Refining a nanobody against the flagellar protein FliT

The starting design was a 118-residue nanobody, modelled with all three of its CDR loops resting on a helical, largely hydrophobic surface of FliT from Silvimonas.

Target sequence: MVAPDMQAVYGEMEACCARMLLSAQSRDWDDFLQTAGRFNEISNTLGDIDWQGMQQDQRETLAMLMRTAQAQIDAIVPLAMARRQELMGSIRSLQTGDKMRRMYGS

Starting nanobody sequence: QVQLVQSGGGLVQAGGSLRLSCAASVRIEGFIFLGWYRQAPGKQRELVADIIFGFLVLYADSGKGRFTISRDNAKNTVYLQMNRLKPEDTAVYYCHAIYNDDDDSDAWGQGTQVTVSS

Predicted complex (target, then binder):
């Protein structure tokens, strides 16, 4: 069993966030879901971070990757919420068949 | 069909706390959206808190800093911890999930009344 390089693992997670942001901006939700699944798989292999057990340069690098990924996630959130509204409209239309209710969605 | 069964809620004085629970009939790890909405009389249903793609957490401004969403995957349950409650938090609270299947589907909990007296 090989212990993962924490910088490489968090680098892959940041790359997933970057790809998810691009997918959301281009409305490629299939690619978004696949990439989110990969992100979750990687994140599930991580335990709690032992910040005190790290060297200072390791802590600084990891914090930078996390900050970068967080900024990408912050940009993803409003796009994901808009997608939620699209899905709610589509689901409600299929369930009710009422086109007028979609027009009143605010 | 996914079923969401809510519990918790009730009457509490302003400044008090409540925890709402919502148990799913299936595993919740794969839900695309899993969260809480509320609807006060005469108002539109509004988002309160959401767990997005199993890892992102979003709070509406109305409850930010006072409300905490969490989940227990072993119990297939999502929670809303509401602290420092105000009369304007009075509403019916609903849990909601969107899950990925052949046609993307959703489920709503039955609703629970939260009443905050001044």
């Amino acid at each position: 069993m090989v212990a993962p390089d924490m910088q490489a693992v968090y680098g892959e997670m940041e790359a997933c966030c970057a790809r998810m942001l691009l997918s959301a901006q281009s409305r490629d939700w299939d690619d978004f879901l696949q990439t989110a699944g990969r992100f979750n798989e990687i994140s599930n292999t991580l335990g709690d971070i032992d910040w005190q057990g790290m060297q200072q340069d390791q802590r600084e690098t990891l914090a930078m990757l996390m900050r970068t990924a967080q900024a990408q996630i912050d940009a993803i959130v409003p796009l994901a919420m808009a997608r939620r509204q699209e899905l709610m409209g589509s689901i409600r239309s299929l369930q009710t068949g009422d086109k007028m209710r979609r027009m009143y969605g605010s | 069909q996914v079923q969401l069964v809510q519990s918790g809620g009730g009457l509490v004085q302003a400044g008090g706390s409540l925890r709402l629970s919502c148990a799913a009939s299936v595993r919740i790890e794969g839900f695309i959206f899993l969260g809480w909405y509320r609807q006060a009389p005469g108002k539109q249903r509004e988002l309160v808190a959401d767990i997005i793609f199993g890892f992102l957490v979003l709070y509406a401004d109305s409850g930010k800093g006072r409300f905490t969403i969490s989940r227990d995957n072993a119990k297939n349950t999502v929670y809303l911890q509401m602290n420092r409650l105000k009369p304007e938090d009075t509403a019916v609270y609903y849990c909601h999930a969107i899950y990925n299947d052949d046609d993307d589907s959703d489920a709503w909990g039955q609703g629970t009344q939260v009443t905050v007296s001044s």

Residues are numbered sequentially along each chain, not by an antibody convention. All structures were computed, and calculation rather than experiment decided whether an edit strengthened, weakened or maintained binding.

In CDR1, the binder's I32 lay against the target's L33, and the binder's F33 against the target's R84 and L87. In CDR2, D50 formed a salt bridge with the target's R84, while F53 covered the target's F32 and L33, F55 its M20 and F39, and L58 its V77 and M81. From CDR3, H96, I98 and D106 together met the target's L87, M88 and I91.

The first step, D50W in CDR2, gave a lower predicted affinity. Tryptophan reached the target's M81, but the salt bridge to R84 was gone and the binder's L58 lost its own contact with M81. Although the binder's I32 picked up the target's L87, the bulky ring probably did little more than displace a neighbor at the cost of a charge pair. The starting design was kept.

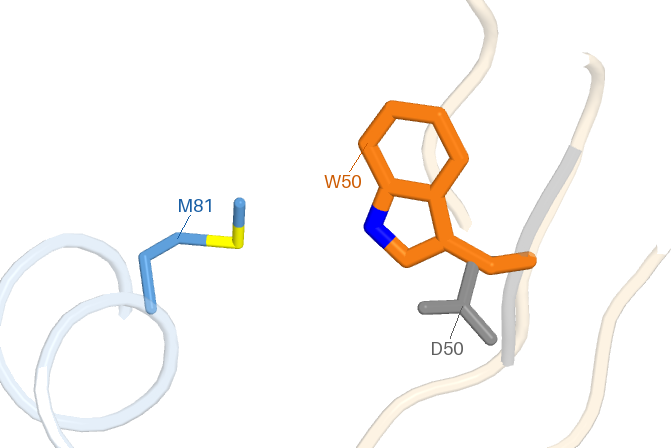
D50W beside the target's M81, with the old binder laid onto the new pose, the old side chain in gray, the new one in orange and target residues in blue. The close-ups each come from a single predicted structure, whose polar contacts are dashed; a bond that most other predictions lack is treated as absent in the text.

F33Y, in CDR1, left predicted affinity about the same. Phenylalanine had packed against the target's R84 and L87. Tyrosine lay against A80 and R84 and hydrogen-bonded to their backbone. A hydroxyl must shed water to make such bonds, which may explain why they brought no net gain. The edit was not kept.

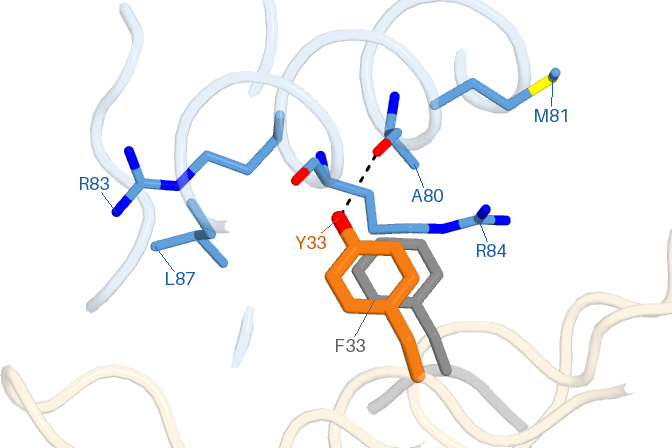
F33Y with the target's A80, M81, R83, R84 and L87.

The next step combined F55E and L56F in CDR2 with D106F in CDR3, and was predicted to destabilize the complex greatly. Beforehand, F55 had covered the target's M20 and F39, L56 had grazed I73 and V77, and D106 had rested on I91. The variant could not be placed reliably on the target, so its contacts are unknown. A charge facing M20 and F39 is a plausible problem, but the edits cannot be separated, and all were dropped.

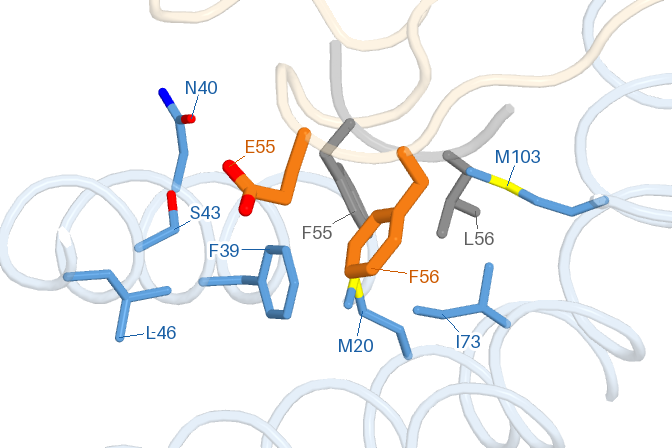
F55E and L56F with target residues including M20, F39, N40 and I73.

D104P, in CDR3, was computed to be favorable. Aspartate had only brushed the target's I91, whereas proline settled against L87, I91 and L94. Its nonpolar ring suits these aliphatic side chains better than a carboxylate does, and it may also have stiffened the loop. This variant became the best design so far.

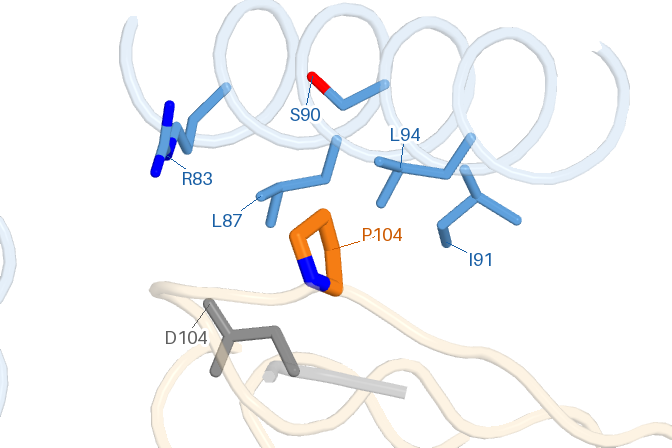
D104P with the target's R83, L87, S90, I91 and L94.

With D101G, also in CDR3, predicted affinity was essentially unchanged. The aspartate had formed a salt bridge with the target's R83 while sitting near the like charge of the target's D30. Glycine, which scarcely reached R83 and L87, removed both attraction and repulsion, and the two may have cancelled. D101 stayed.

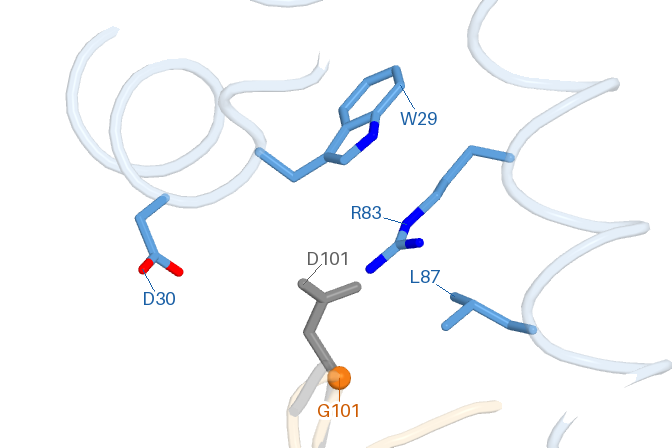
D101G with the target's W29, D30, R83 and L87.

G54R, in CDR2, was computed to be neutral. Both residues hydrogen-bonded to the target's N40 through the binder's backbone, an interaction that needs no particular side chain. The binder's F55 gained contact with the target's F32, but the arginine side chain found no partner of its own. Glycine was retained.

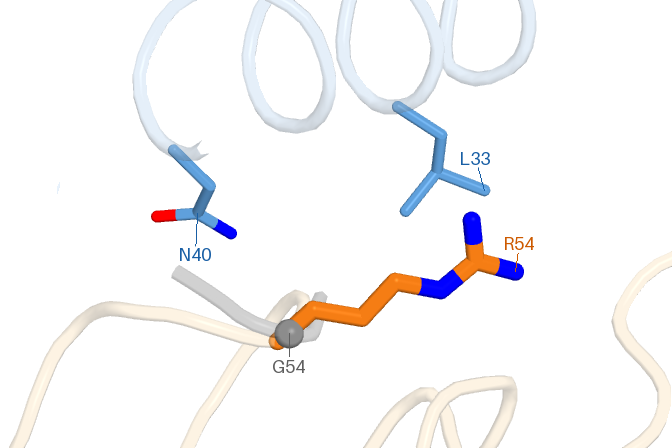
G54R with the target's L33 and N40.

F33W lowered the predicted affinity. In the best design so far, the binder's phenylalanine lay against the target's A80 and R84, and tryptophan extended this to R83 and L87. The wider contact does not explain the loss. Since tyrosine had been tolerated, the double ring may simply have been an awkward fit, and it was discarded.

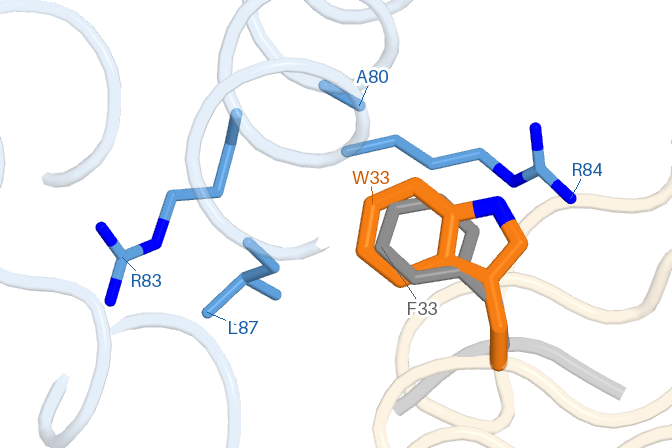
F33W with the target's A80, R83, R84 and L87.

F53G and F55V, made together in CDR2, were predicted to stabilize the complex. F53 had covered the target's W29, F32 and L33, while glycine made only glancing contact with F32, L33 and A36. Position 55 shifted from the target's M20, A36 and F39 to A36, F39 and N40. Meanwhile the binder's I32 gained the target's W29 and L33, and its I52 gained A80. Removing the rings may have let neighboring residues seat more closely, though neither edit can be credited alone. Both were carried forward.

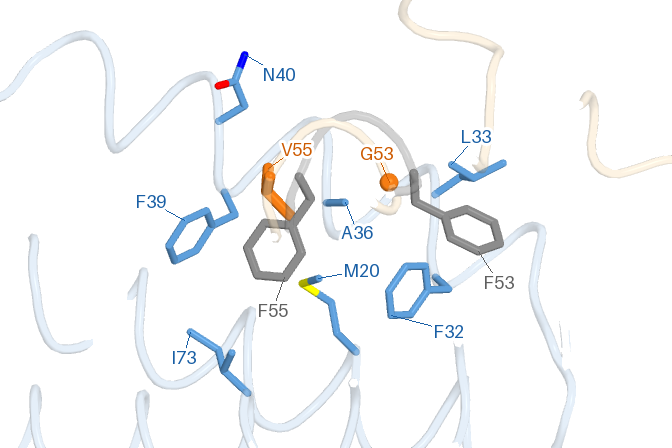
F53G and F55V with target residues including M20, F32, L33, A36, F39 and N40.

L58I, in CDR2, made little difference to predicted affinity. Leucine had touched the target's M81, and isoleucine touched V77 as well. The two have the same size and similar chemistry, so this patch seemed to accept either. Leucine stayed.

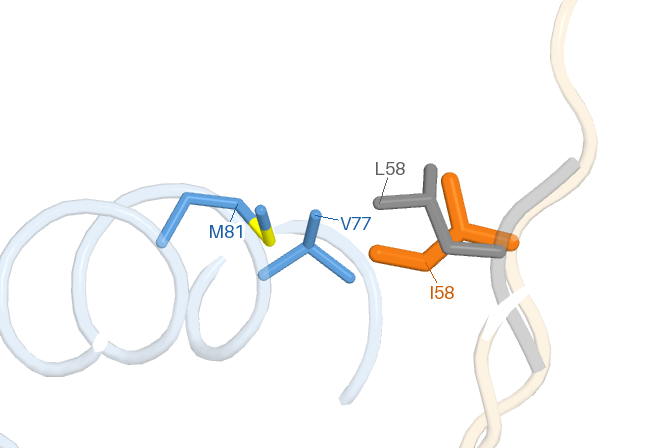
L58I with the target's V77 and M81.

Pairing V55I with L58T also left predicted affinity about level. Isoleucine kept valine's contacts with the target's A36 and F39 and exchanged N40 for M20, while threonine gave up M81 and only skimmed V77 and R84. Elsewhere, the binder's Y37, D50 and D101 gained packing against the target's M88, R84 and W29, respectively, but its N100 lost hydrogen bonds to D30 and R83. Gains and losses may have balanced, and neither edit was kept.

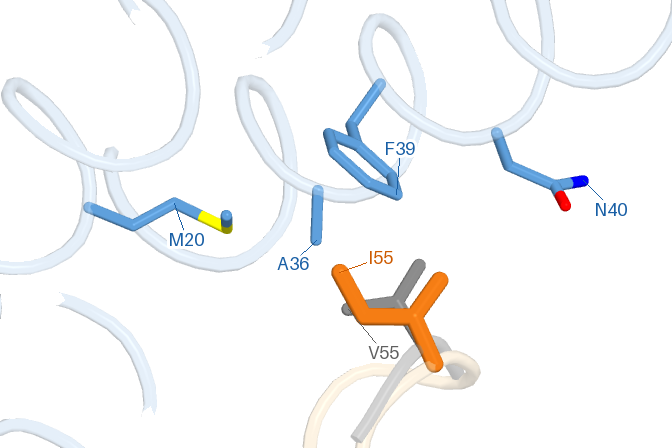
V55I with the target's M20, A36, F39 and N40.

Predicted affinity was higher with L56I, in CDR2. Both side chains packed against the target's I73 and I76, and the visible change was next door, where the binder's L58 gained V77. Isoleucine branches closer to the backbone and may have positioned this stretch better, though the contacts explain little. The variant became the best design so far.

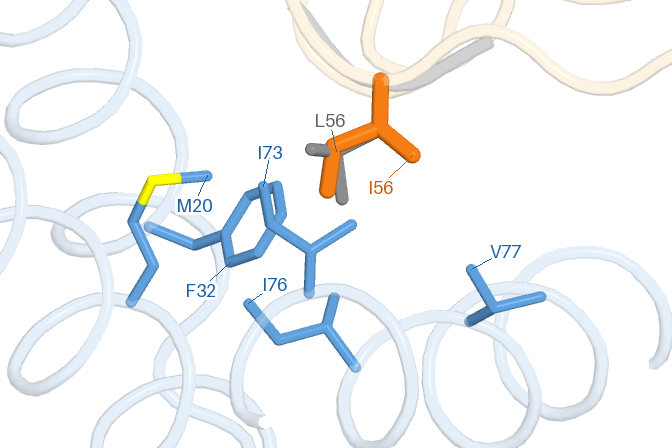
L56I with the target's M20, F32, I73, I76 and V77.

The combination of F33D and G53P was computed to be strongly unfavorable. The binder's F33 had spanned the target's A80, R83, R84 and L87, whereas aspartate held only R84, with a salt bridge. Proline pressed on the target's F32 and L33, which glycine had hardly reached. The binder's I32 lost W29 and L33, and its I52 exchanged F32 for R84, although V55 gained M20. Losing the aromatic ring, constraining CDR2, or both could have been responsible. The pair was discarded.

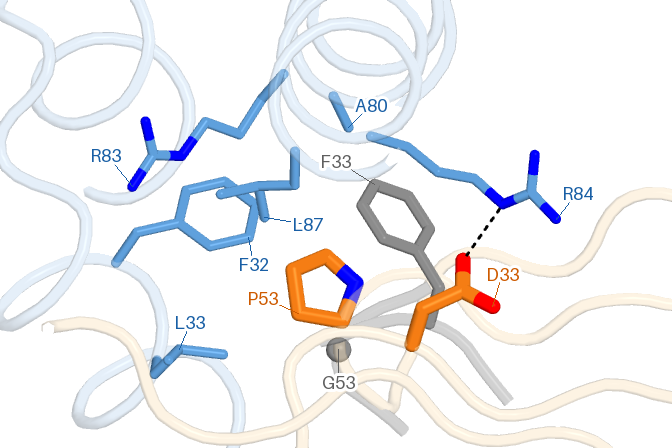
F33D and G53P with the target's F32, L33, A80, R83, R84 and L87.

I32E in CDR1, together with I52L and G54L in CDR2, raised the predicted affinity. Position 32 had packed on the target's W29 and L33. As glutamate, it lay along L33 and L87 and formed a salt bridge with R83. L52 kept isoleucine's contacts with the target's F32 and A80 and added W29, while L54 just brushed N40, where glycine had lacked any stable contact.

Nearby, the backbone of the binder's G53 hydrogen-bonded to the target's N40, V55 gained M20 and I56 gained F32. The binder's F33 lost A80, and N100 lost its hydrogen bonds to D30 and R83. The edits plausibly shared the work, with a charge serving R83 and leucine covering W29, but none was tested alone. All three were carried forward.

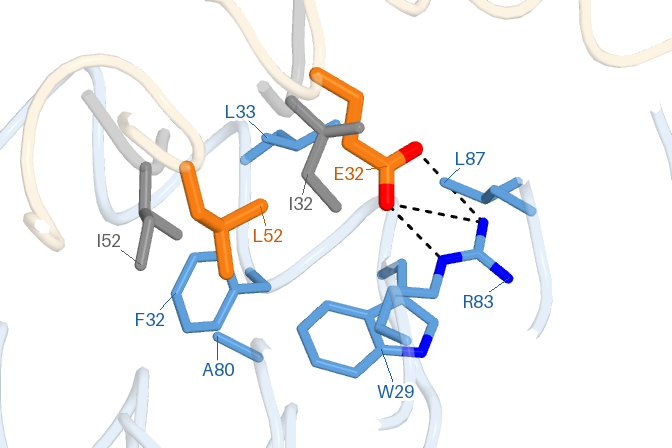
I32E and I52L with the target's W29, F32, L33, A80, R83 and L87.

A step combining V55S, I56V and D103T left predicted affinity roughly where it was. Serine only grazed the target's M20, A36 and F39, where valine had packed, along with N40. V56 kept the target's I76 but lost F32 and I73, and in CDR3, threonine loosened aspartate's contact with L94. The thinner contacts do not explain the neutral result, though they suggest some tolerance for small, uncharged residues. The edits were not kept.

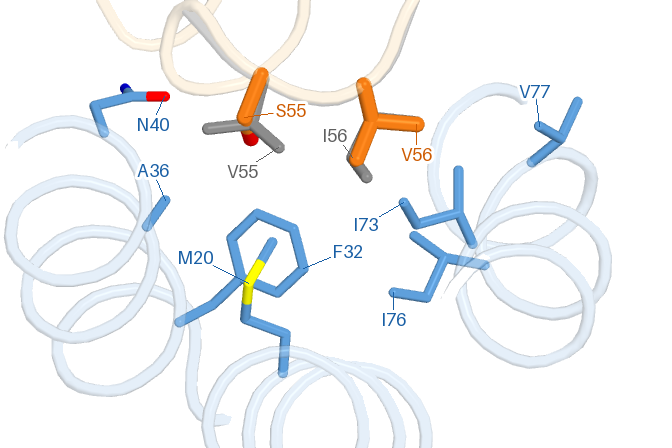
V55S and I56V with target residues including M20, F32, A36, N40, I73 and I76.

V55D alone was predicted to destabilize the complex. Aspartate lay against the target's F39 and N40, giving up valine's contacts with M20 and A36. The binder's L52 also lost W29, and the hydrogen bonds from its G53 to N40 and its D106 to Q95 disappeared. As serine had been tolerated in the previous combination, the likely cost was placing an unpaired charge against a mostly nonpolar patch. Valine stayed.

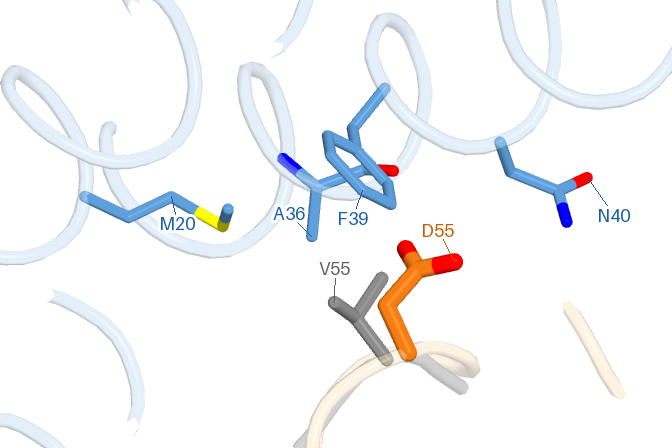
V55D with the target's M20, A36, F39 and N40.

With G53F and V55N, predicted affinity was far lower. Phenylalanine packed on the target's F32 and L33, but glycine's backbone hydrogen bond to N40 was lost. Asparagine bonded to N40 and kept F39 while losing M20 and A36. The binder's E32, L47 and L52 lost the target's L87, R84 and W29, respectively, although its F33 gained A80 and I98 gained R84. The restored ring may have crowded L52, or the amide may have suited its site poorly. Neither edit was kept.

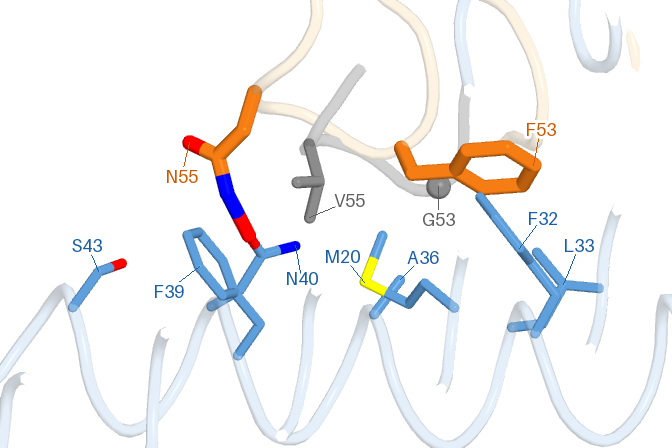
G53F and V55N with target residues including M20, F32, L33, A36, F39 and N40.

L52G was computed to be unfavorable. Leucine had packed against the target's W29, F32 and A80, and glycine made no lasting contact. The binder's P104 also lost L94, and new contacts from its F33 to A80 and D50 to R84 evidently did not compensate. This single edit suggested that the hydrophobic side chain at position 52 mattered, and leucine was retained.

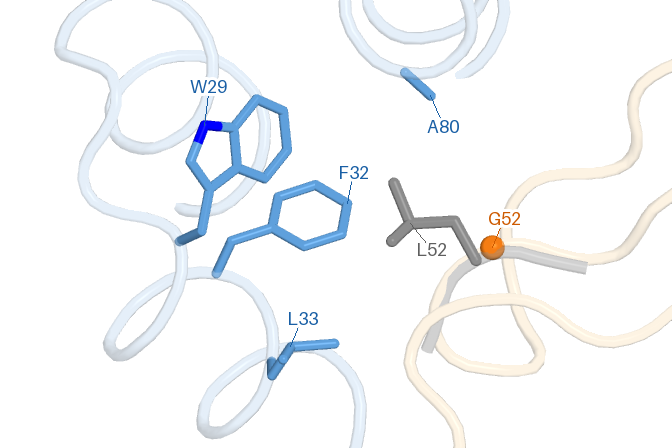
L52G with the target's W29, F32, L33 and A80.

The best design overall carried I32E, I52L, F53G, G54L, F55V, L56I and D104P. Its predicted affinity was far higher than that of the starting design, and its interface was modelled with confidence.

Final nanobody sequence: QVQLVQSGGGLVQAGGSLRLSCAASVRIEGFEFLGWYRQAPGKQRELVADILGLVIVLYADSGKGRFTISRDNAKNTVYLQMNRLKPEDTAVYYCHAIYNDDDPSDAWGQGTQVTVSS

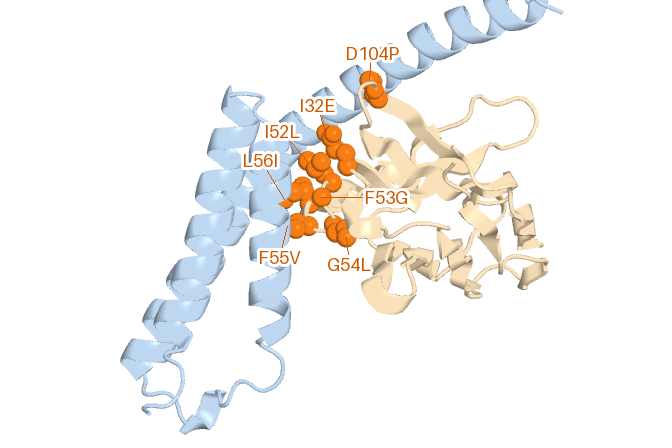
The whole final complex, with the target in pale blue, the binder in pale orange and side chains that differ from the start as orange spheres.

Against this target, the predictions favored a close-fitting, mainly aliphatic CDR2. The binder's L52 covered the target's W29, F32 and A80, V55 covered M20, A36 and F39, I56 covered F32, I73 and I76, and a more tolerant position 58 covered V77, A80 and M81. Glycine at 53 appeared to leave room for this packing. In CDR1, they favored a single aromatic ring at 33, against the target's R83, R84 and L87, with glutamate at 32 paired with R83 in the best combination. In CDR3, they favored proline at 104 over the target's L87, I91 and L94, alongside H96, I98, D103 and D106. The framework added hydrogen bonds from Y37 to the target's R84 and from R71 to N40.

The predictions argued against tryptophan at 33 or 50, glycine at 52 and an acidic residue at 55. Aspartate at 33 with proline at 53, and phenylalanine at 53 with asparagine at 55, were also pairs to avoid. Overall, they favored moderately sized nonpolar side chains on the target's hydrophobic patches, and charges placed where the target offered a partner.